# Substitutions in a nanobody against a CheX-like protein

The target is a chemotaxis phosphatase CheX-like domain-containing protein from Eubacteriales: MEMDMVSKAFEQAFVSVSQKLLGLQLQRRKQDNGIFLQQPVRQIMICTSGYLRMEIICDMPESMVLQIVSKMYGGGLPPDEQIPLYIKEYINIVCGHGVSSLNNTLKKVSRLSVPFYQSEIRHEDVMKEQMDVIFDTEIGTMQVELHYSGVE

The starting binder is a nanobody, numbered sequentially rather than by an antibody scheme: EVQLQASGGGFVQPGGSLRLSCAASGSISSFIRVGWFRQAPGKEREFVSAIFTGGITYSYYADSVKGRFTISRDNSKNTVYLQMNSLRAEDTATYYCAPAKGSGGIDDYGYWGQGTQVTVSS

The site is mostly helical, with target Glu89 among the hydrophobic Leu21, Met72, Leu85, Tyr86 and Ile93. All structures and outcomes here are computed, so every binding effect is a prediction. Each variant is compared with the parent sequence, the best design up to that point.

## Ser30Arg, Phe52His, Ala100Ser

Binder Phe52 in CDR2 packs against target Met72, Tyr86 and Glu89. Ser30 (CDR1) grazes target Gln82, and Ala100 (CDR3) has no steady contact. The variant is predicted to impair binding. His52 retains only Glu89, and binder framework Tyr60 loses target Ile93, suggesting that hydrophobic packing is given up without compensation.

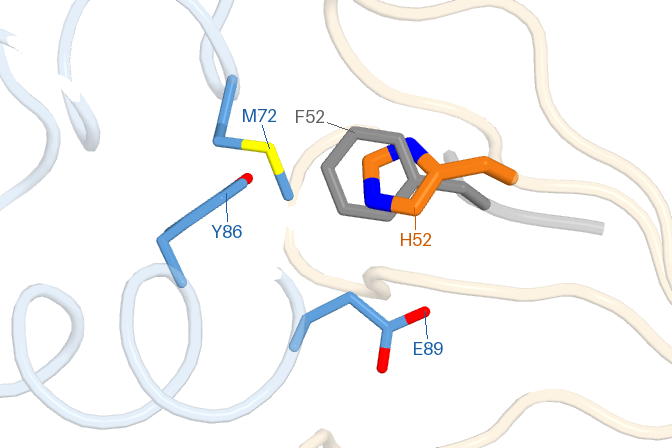
Phe52His beside target Met72, Tyr86 and Glu89, with the old side chain gray, the new one orange and target residues blue. Throughout, dashed lines are the polar contacts of just the one model drawn; a bond that most other predictions lack is treated as absent in the text.

## Ile28Leu, Phe52His, Gly54Pro

Phe52 changes again, alongside CDR1 Ile28, which has no steady contact, and CDR2 Gly54, which brushes target Met72 and Tyr86. The predicted effect is strongly negative, and no reliable complex emerges. Proline may forbid a backbone shape that CDR2 needs.

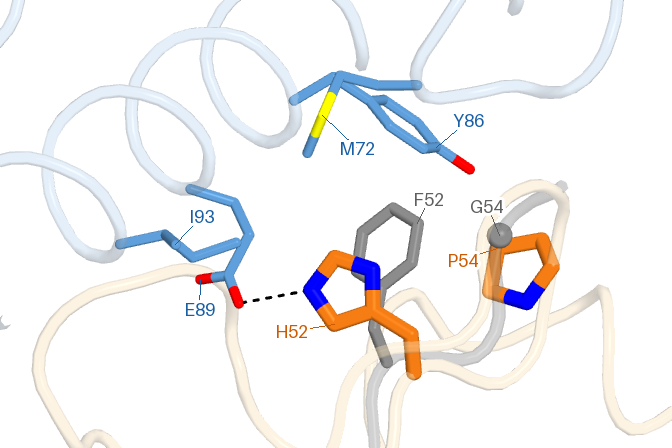
Phe52His and Gly54Pro with target Met72, Tyr86, Glu89 and Ile93.

## Ser29Phe, Ile56Asn, Gly104His

Ile56 in CDR2 rests on target Leu21 and Met72. Ser29 makes no lasting contact, and CDR3 Gly104 skims target Val114. The modelled interaction gets much weaker, with the binder's placement uncertain. Polar asparagine probably suits that greasy patch poorly.

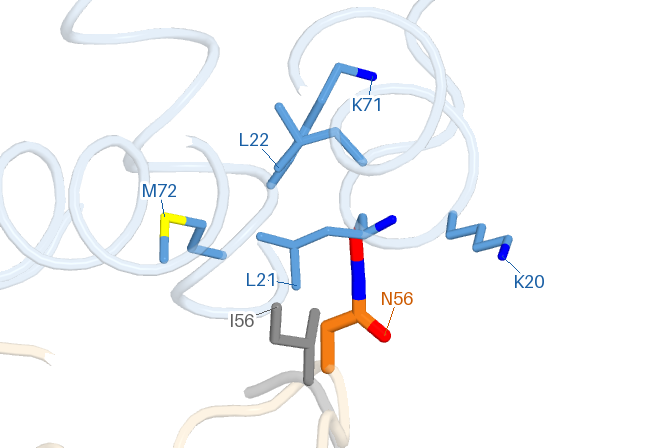
Ile56Asn near target Leu21, Leu22 and Met72.

## Ser30Arg, Lys101Tyr

Ser30 and CDR3 Lys101 only graze target Gln82 and Leu85, respectively. Predicted binding is essentially unchanged, so the parent sequence stays. Arg30 gains a hydrogen bond to Gln82 involving the backbone, while Tyr101 still just brushes Leu85. These peripheral contacts apparently add little here.

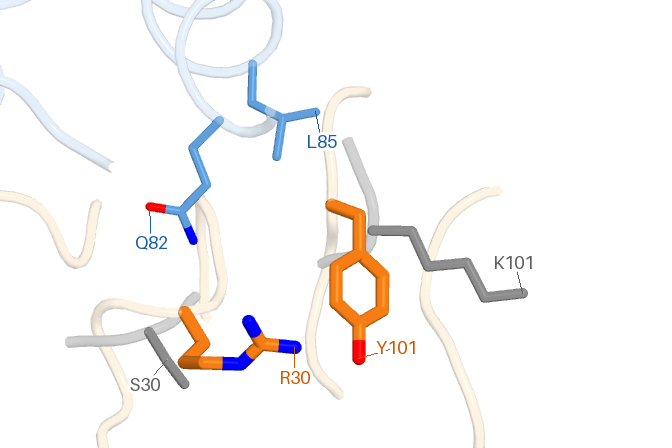
Ser30Arg and Lys101Tyr with target Gln82 and Leu85.

## Ile56Leu, Tyr58Asp, Gly102Thr

Tyr58 in CDR2 packs on target Leu21 and Ile93 and hydrogen-bonds to target His97. Ile56 covers target Leu21 and Met72, and Gly102 skims target Leu85. The combination is computed to be highly unfavorable, without a dependable pose. Aspartate likely puts a charge where the ring covered hydrophobic surface.

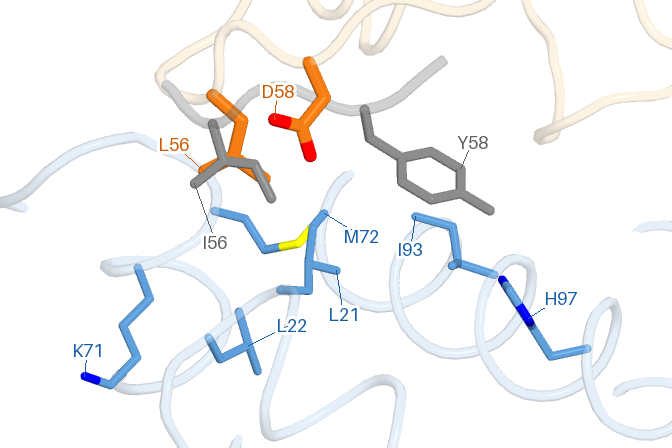
Ile56Leu and Tyr58Asp with target Leu21, Met72, Ile93 and His97.

## Ile28Leu, Thr57Gly

Ile28 has no steady contact, and CDR2 Thr57 hardly reaches target Leu21. The pair is predicted to impair binding severely, leaving the pose unresolved. Contacts do not explain this, though glycine might loosen the backbone between binder Ile56 and Tyr58.

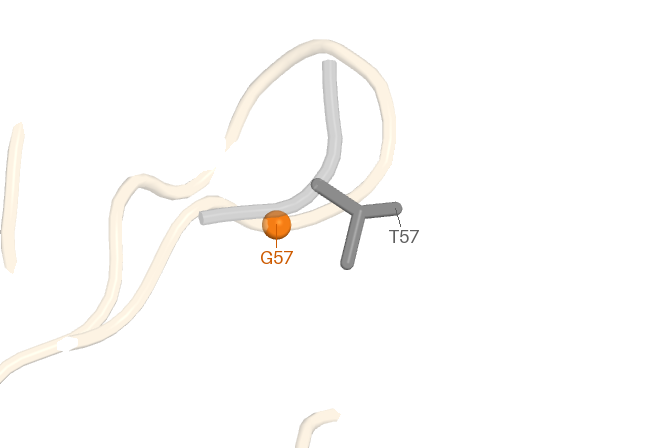
Thr57Gly, with the variant overlaid on the parent pose and no target residue close enough to draw.

## Arg33Asn, Tyr58Leu

Arg33 in CDR1 forms a salt bridge with target Glu89, while Tyr58 spans target Leu21, Ile93 and His97. The modelled interaction weakens sharply, and no convincing arrangement is found. Asparagine lacks the charge and leucine the hydroxyl, so either loss could be responsible.

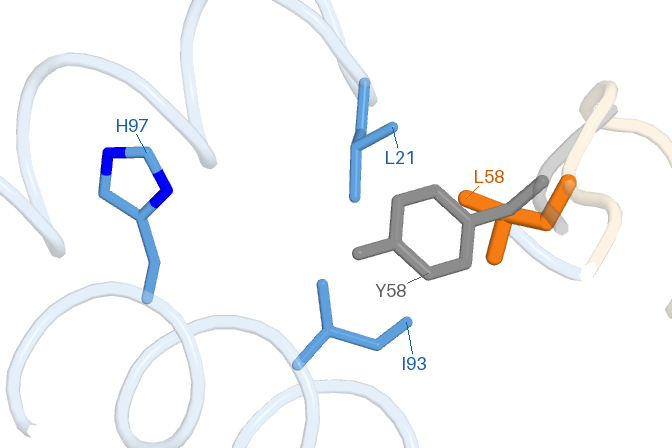
Tyr58Leu with target Leu21, Ile93 and His97.

## Ile32Asn, Ser103Arg

CDR1 Ile32 packs against target Leu85, Tyr86 and Glu89, and CDR3 Ser103 against target Lys88. The predicted effect is heavily negative, with no trustworthy pose. Asparagine probably sacrifices hydrophobic packing, while arginine may crowd or repel the lysine.

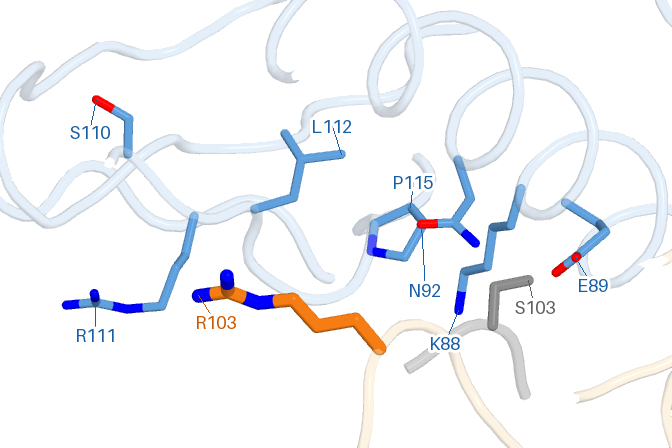
Ser103Arg overlaid on the parent pose, near target Lys88, Glu89 and Asn92.

## Ile32Leu, Phe52His, Ile56Phe

Together, Ile32, Phe52 and Ile56 cover target Leu21, Met72, Leu85, Tyr86 and Glu89. Replacing all three is computed to be very unfavorable, and the binder finds no clear position. Leucine and phenylalanine are still hydrophobic, so shape may matter too.

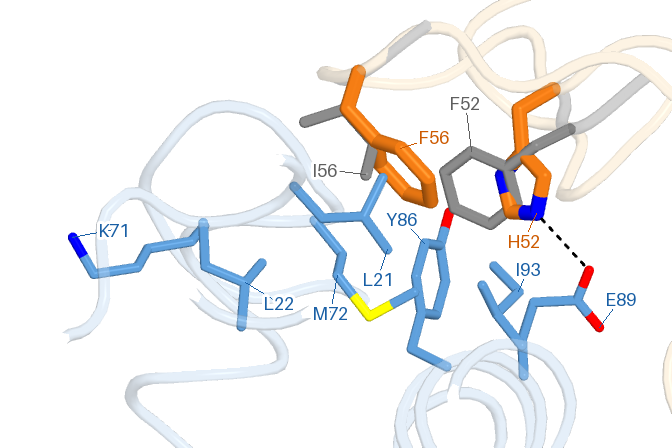
Ile56Phe and Phe52His with target Leu21, Met72, Tyr86 and Glu89.

## Tyr58Gly, Ser103Met, Gly105Ile

Tyr58 engages target Leu21, Ile93 and His97, Ser103 meets target Lys88, and Gly105 brushes target Val114. The modelled interaction becomes far weaker, with no credible pose. Removing the ring and bulking up CDR3 are both plausible causes.

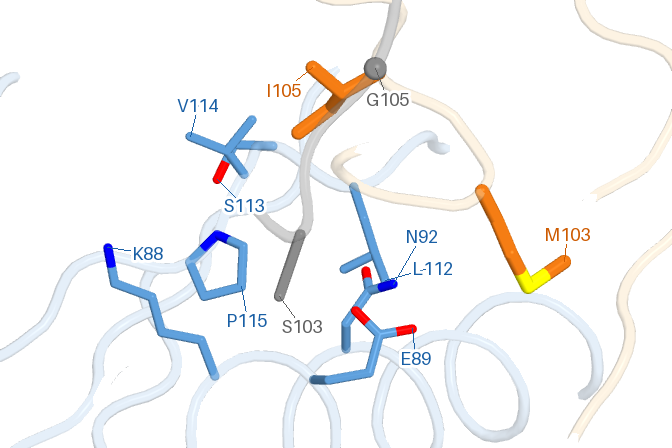
Ser103Met and Gly105Ile overlaid on the parent pose, near target Lys88, Val114 and Pro115.

## Gly54Met, Ile56Arg, Thr57Tyr

Ile56 packs on target Leu21 and Met72, flanked by the lightly touching Gly54 and Thr57. These CDR2 substitutions are predicted to impair binding greatly, and the complex is poorly defined. A charge on the hydrophobic patch, plus two larger neighbors, probably fits badly.

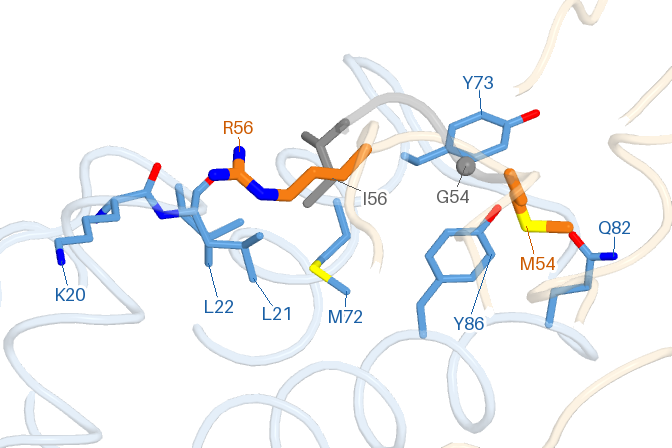
Ile56Arg and Gly54Met overlaid on the parent pose, near target Leu21, Met72 and Tyr86.

## Ser30Arg, Ile32Met, Phe52His

Ser30 grazes target Gln82, Ile32 packs on target Leu85, Tyr86 and Glu89, and Phe52 on target Met72, Tyr86 and Glu89. The predicted effect is positive, and this becomes the parent sequence.

Met32 keeps isoleucine's partners, Arg30 packs on target Tyr73, and His52 hydrogen-bonds to Glu89. That apparently offsets the packing lost by binder Arg33, His52, Tyr60 and Ser103. The first variant shares Arg30 and His52, so flexible methionine may help them settle, although that variant also carries Ala100Ser.

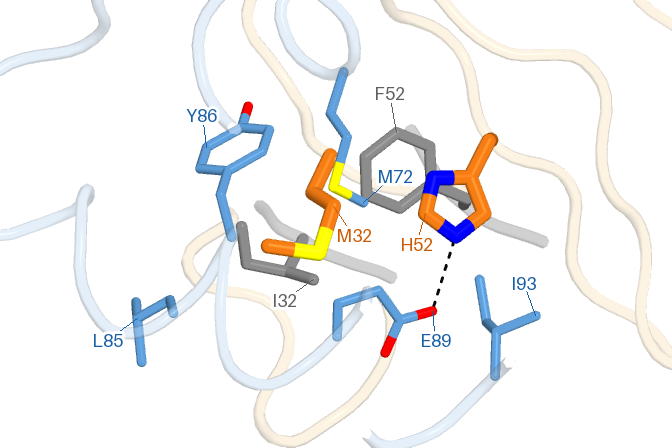
Ile32Met and Phe52His with target Met72, Leu85, Tyr86 and Glu89.

## Arg33Lys, Thr57Asp, Lys101Tyr

Arg33 pairs with target Glu89, Thr57 brushes target Leu21, and Lys101 now lacks steady contact. The modelled interaction gets stronger, and all three are carried forward. Lys33 preserves the salt bridge, Asp57 stays peripheral, and Tyr101 grazes target Gln82 and Leu85. Binder Ser103 gains packing on target Asn92, so CDR3 may be better seated.

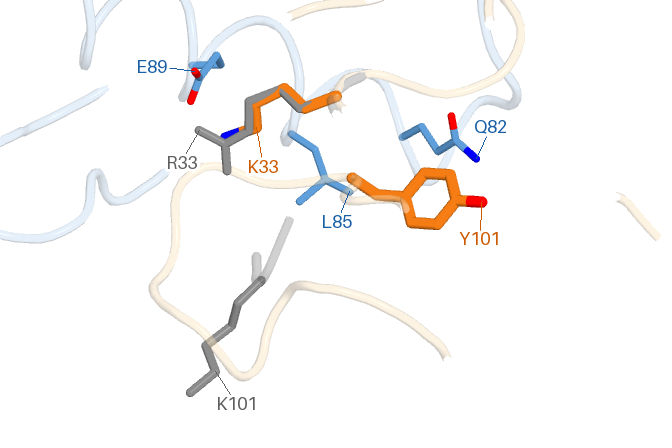
Arg33Lys and Lys101Tyr with target Gln82, Leu85 and Glu89.

## Lys33Arg, Gly54Arg, Ser103Asn

Lys33 bridges to target Glu89, Gly54 skims target Met72 and Tyr73, and Ser103 packs on target Asn92 and Pro115. The variant is computed to be strongly unfavorable.

Arg33 keeps the bridge, and Arg54 packs on and hydrogen-bonds to Tyr73. However, Asn103 trades Asn92 for target Val114, and the backbone hydrogen bond to Met72 shifts from binder Gly55 to Ile56. The larger side chains may be displacing both loops.

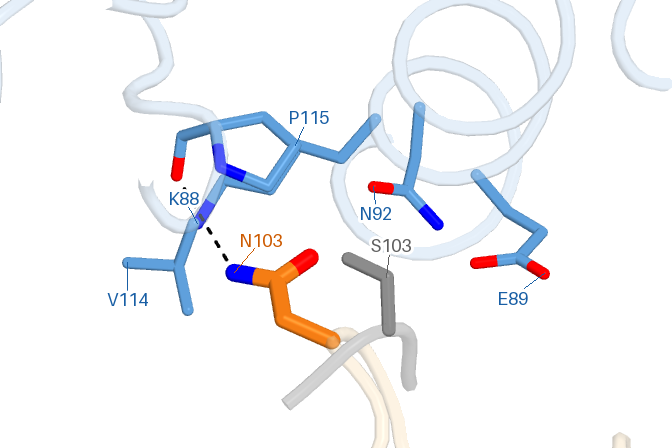
Ser103Asn with target Asn92, Val114 and Pro115.

## Ser29Gly, Ala100Ser

Ser29 lightly touches target Tyr73, and Ala100 has no steady partner. The pair is predicted to improve binding and joins the parent sequence. Neither position gains a contact, but the backbone of binder Gly104 now hydrogen-bonds to target Glu89. The benefit is probably indirect, through loop shape.

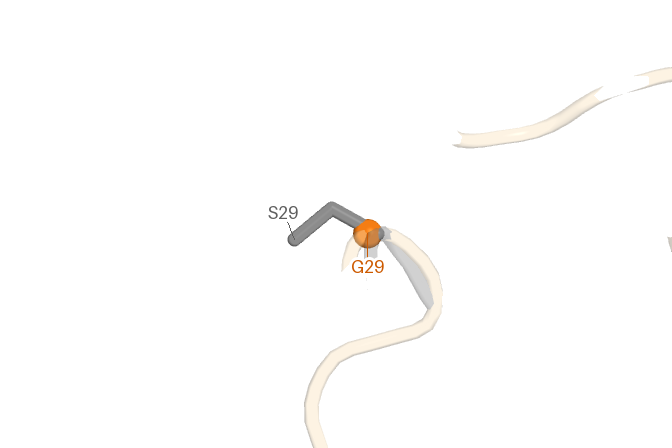
Ser29Gly, with no target residue near enough to draw.

## Lys33Arg, Asp57Ala, Tyr101Gly

Lys33 pairs with target Glu89, Asp57 grazes target Leu21, and Tyr101 now packs on target Gln82 and Leu85. The predicted effect is negative. Arg33 and Ala57 keep those contacts, but Gly101 has none, and binder Ser103 and Gly104 lose their packing and hydrogen bond. The tyrosine may help anchor CDR3 in this background.

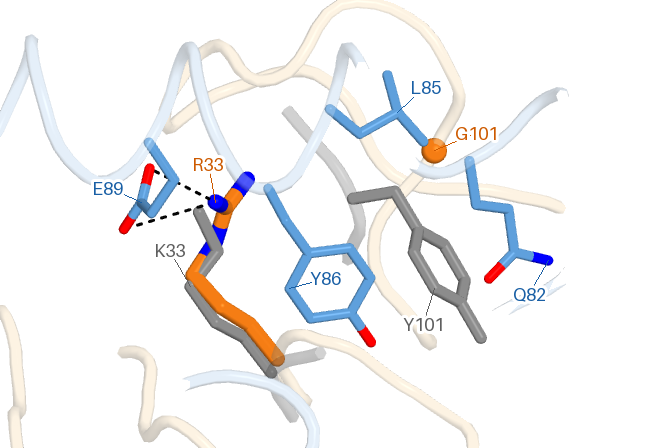
Lys33Arg and Tyr101Gly with target Gln82, Leu85 and Glu89.

## Gly29Lys, Gly55Ala, Ser103Arg

Gly29 brushes target Tyr73, Gly55 makes a backbone hydrogen bond with target Met72, and Ser103 nestles against target Asn92 and Pro115. The modelled interaction gets much weaker. Lys29 and Ala55 retain their contacts. Arg103 hydrogen-bonds to Asn92 but loses the packing, and binder Gly104 releases target Glu89, suggesting that arginine is too large here.

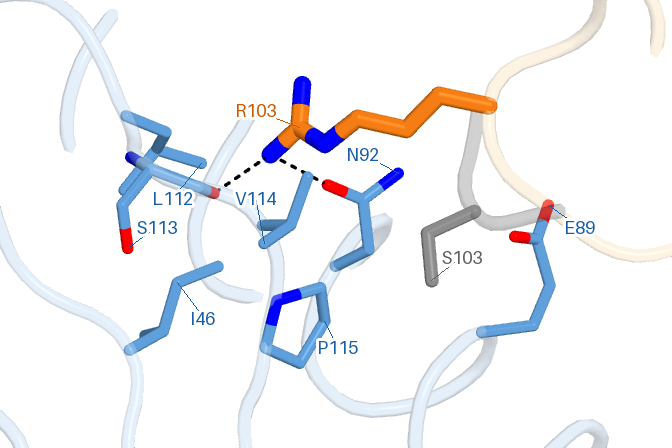
Ser103Arg with target Glu89, Asn92 and Pro115.

## Gly29Phe, Tyr101Asp, Gly104Leu

Gly29 skims target Tyr73, Tyr101 lies against target Gln82 and Leu85, and Gly104 hydrogen-bonds to target Glu89. The set is computed to be very unfavorable. Phe29 adds no new contact, Asp101 and Leu104 have no steady partners, and binder Ser103 loses its packing. CDR3 seems to disengage without the ring and the glycine.

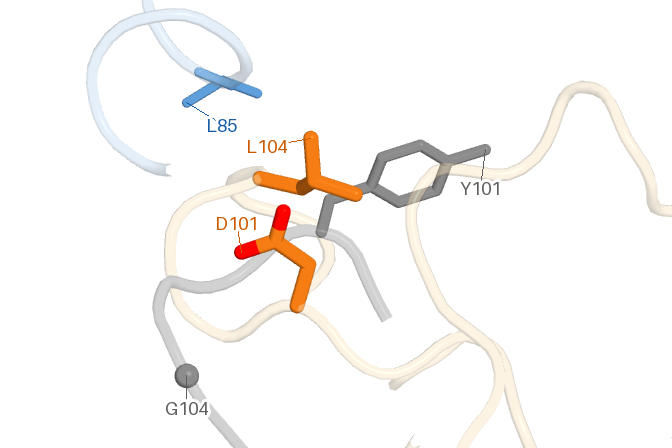
Gly104Leu and Tyr101Asp near target Leu85, with the parent binder overlaid on the new pose.

## What this target wants from a binder

The best design carries Ser29Gly, Ser30Arg, Ile32Met, Arg33Lys, Phe52His, Thr57Asp, Ala100Ser and Lys101Tyr: EVQLQASGGGFVQPGGSLRLSCAASGSIGRFMKVGWFRQAPGKEREFVSAIHTGGIDYSYYADSVKGRFTISRDNSKNTVYLQMNSLRAEDTATYYCAPSYGSGGIDDYGYWGQGTQVTVSS

Its interface is confidently modelled, and it is predicted to bind far better than the starting nanobody.

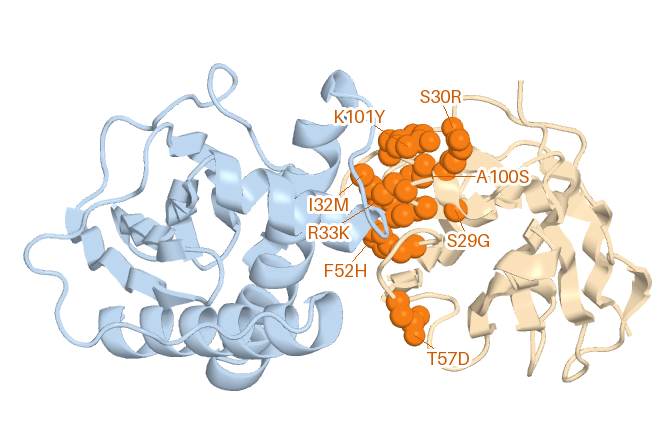
The final complex, with the target pale blue, the binder pale orange and the substituted side chains as orange spheres.

The predictions favor surrounding target Glu89 with a positive charge at binder position 33 and hydrogen bonds from His52, Tyr60 and the Gly104 backbone. Around that center they favor hydrophobic cover: binder Met32 on target Leu85 and Tyr86, Ile56 on target Leu21 and Met72, and Tyr101 on target Gln82 and Leu85. Binder Tyr58 supplies both a ring for target Leu21 and Ile93 and a hydrogen bond to target His97.

Small residues are favored where the loops approach the target, at binder Gly54, Gly55, Ser103 and Gly104. The predictions argue against adding bulk there, placing polar side chains at 32 or 56, or removing the ring at 58. Because substitutions always come in groups, these preferences are inferred from combinations, and none is established on its own.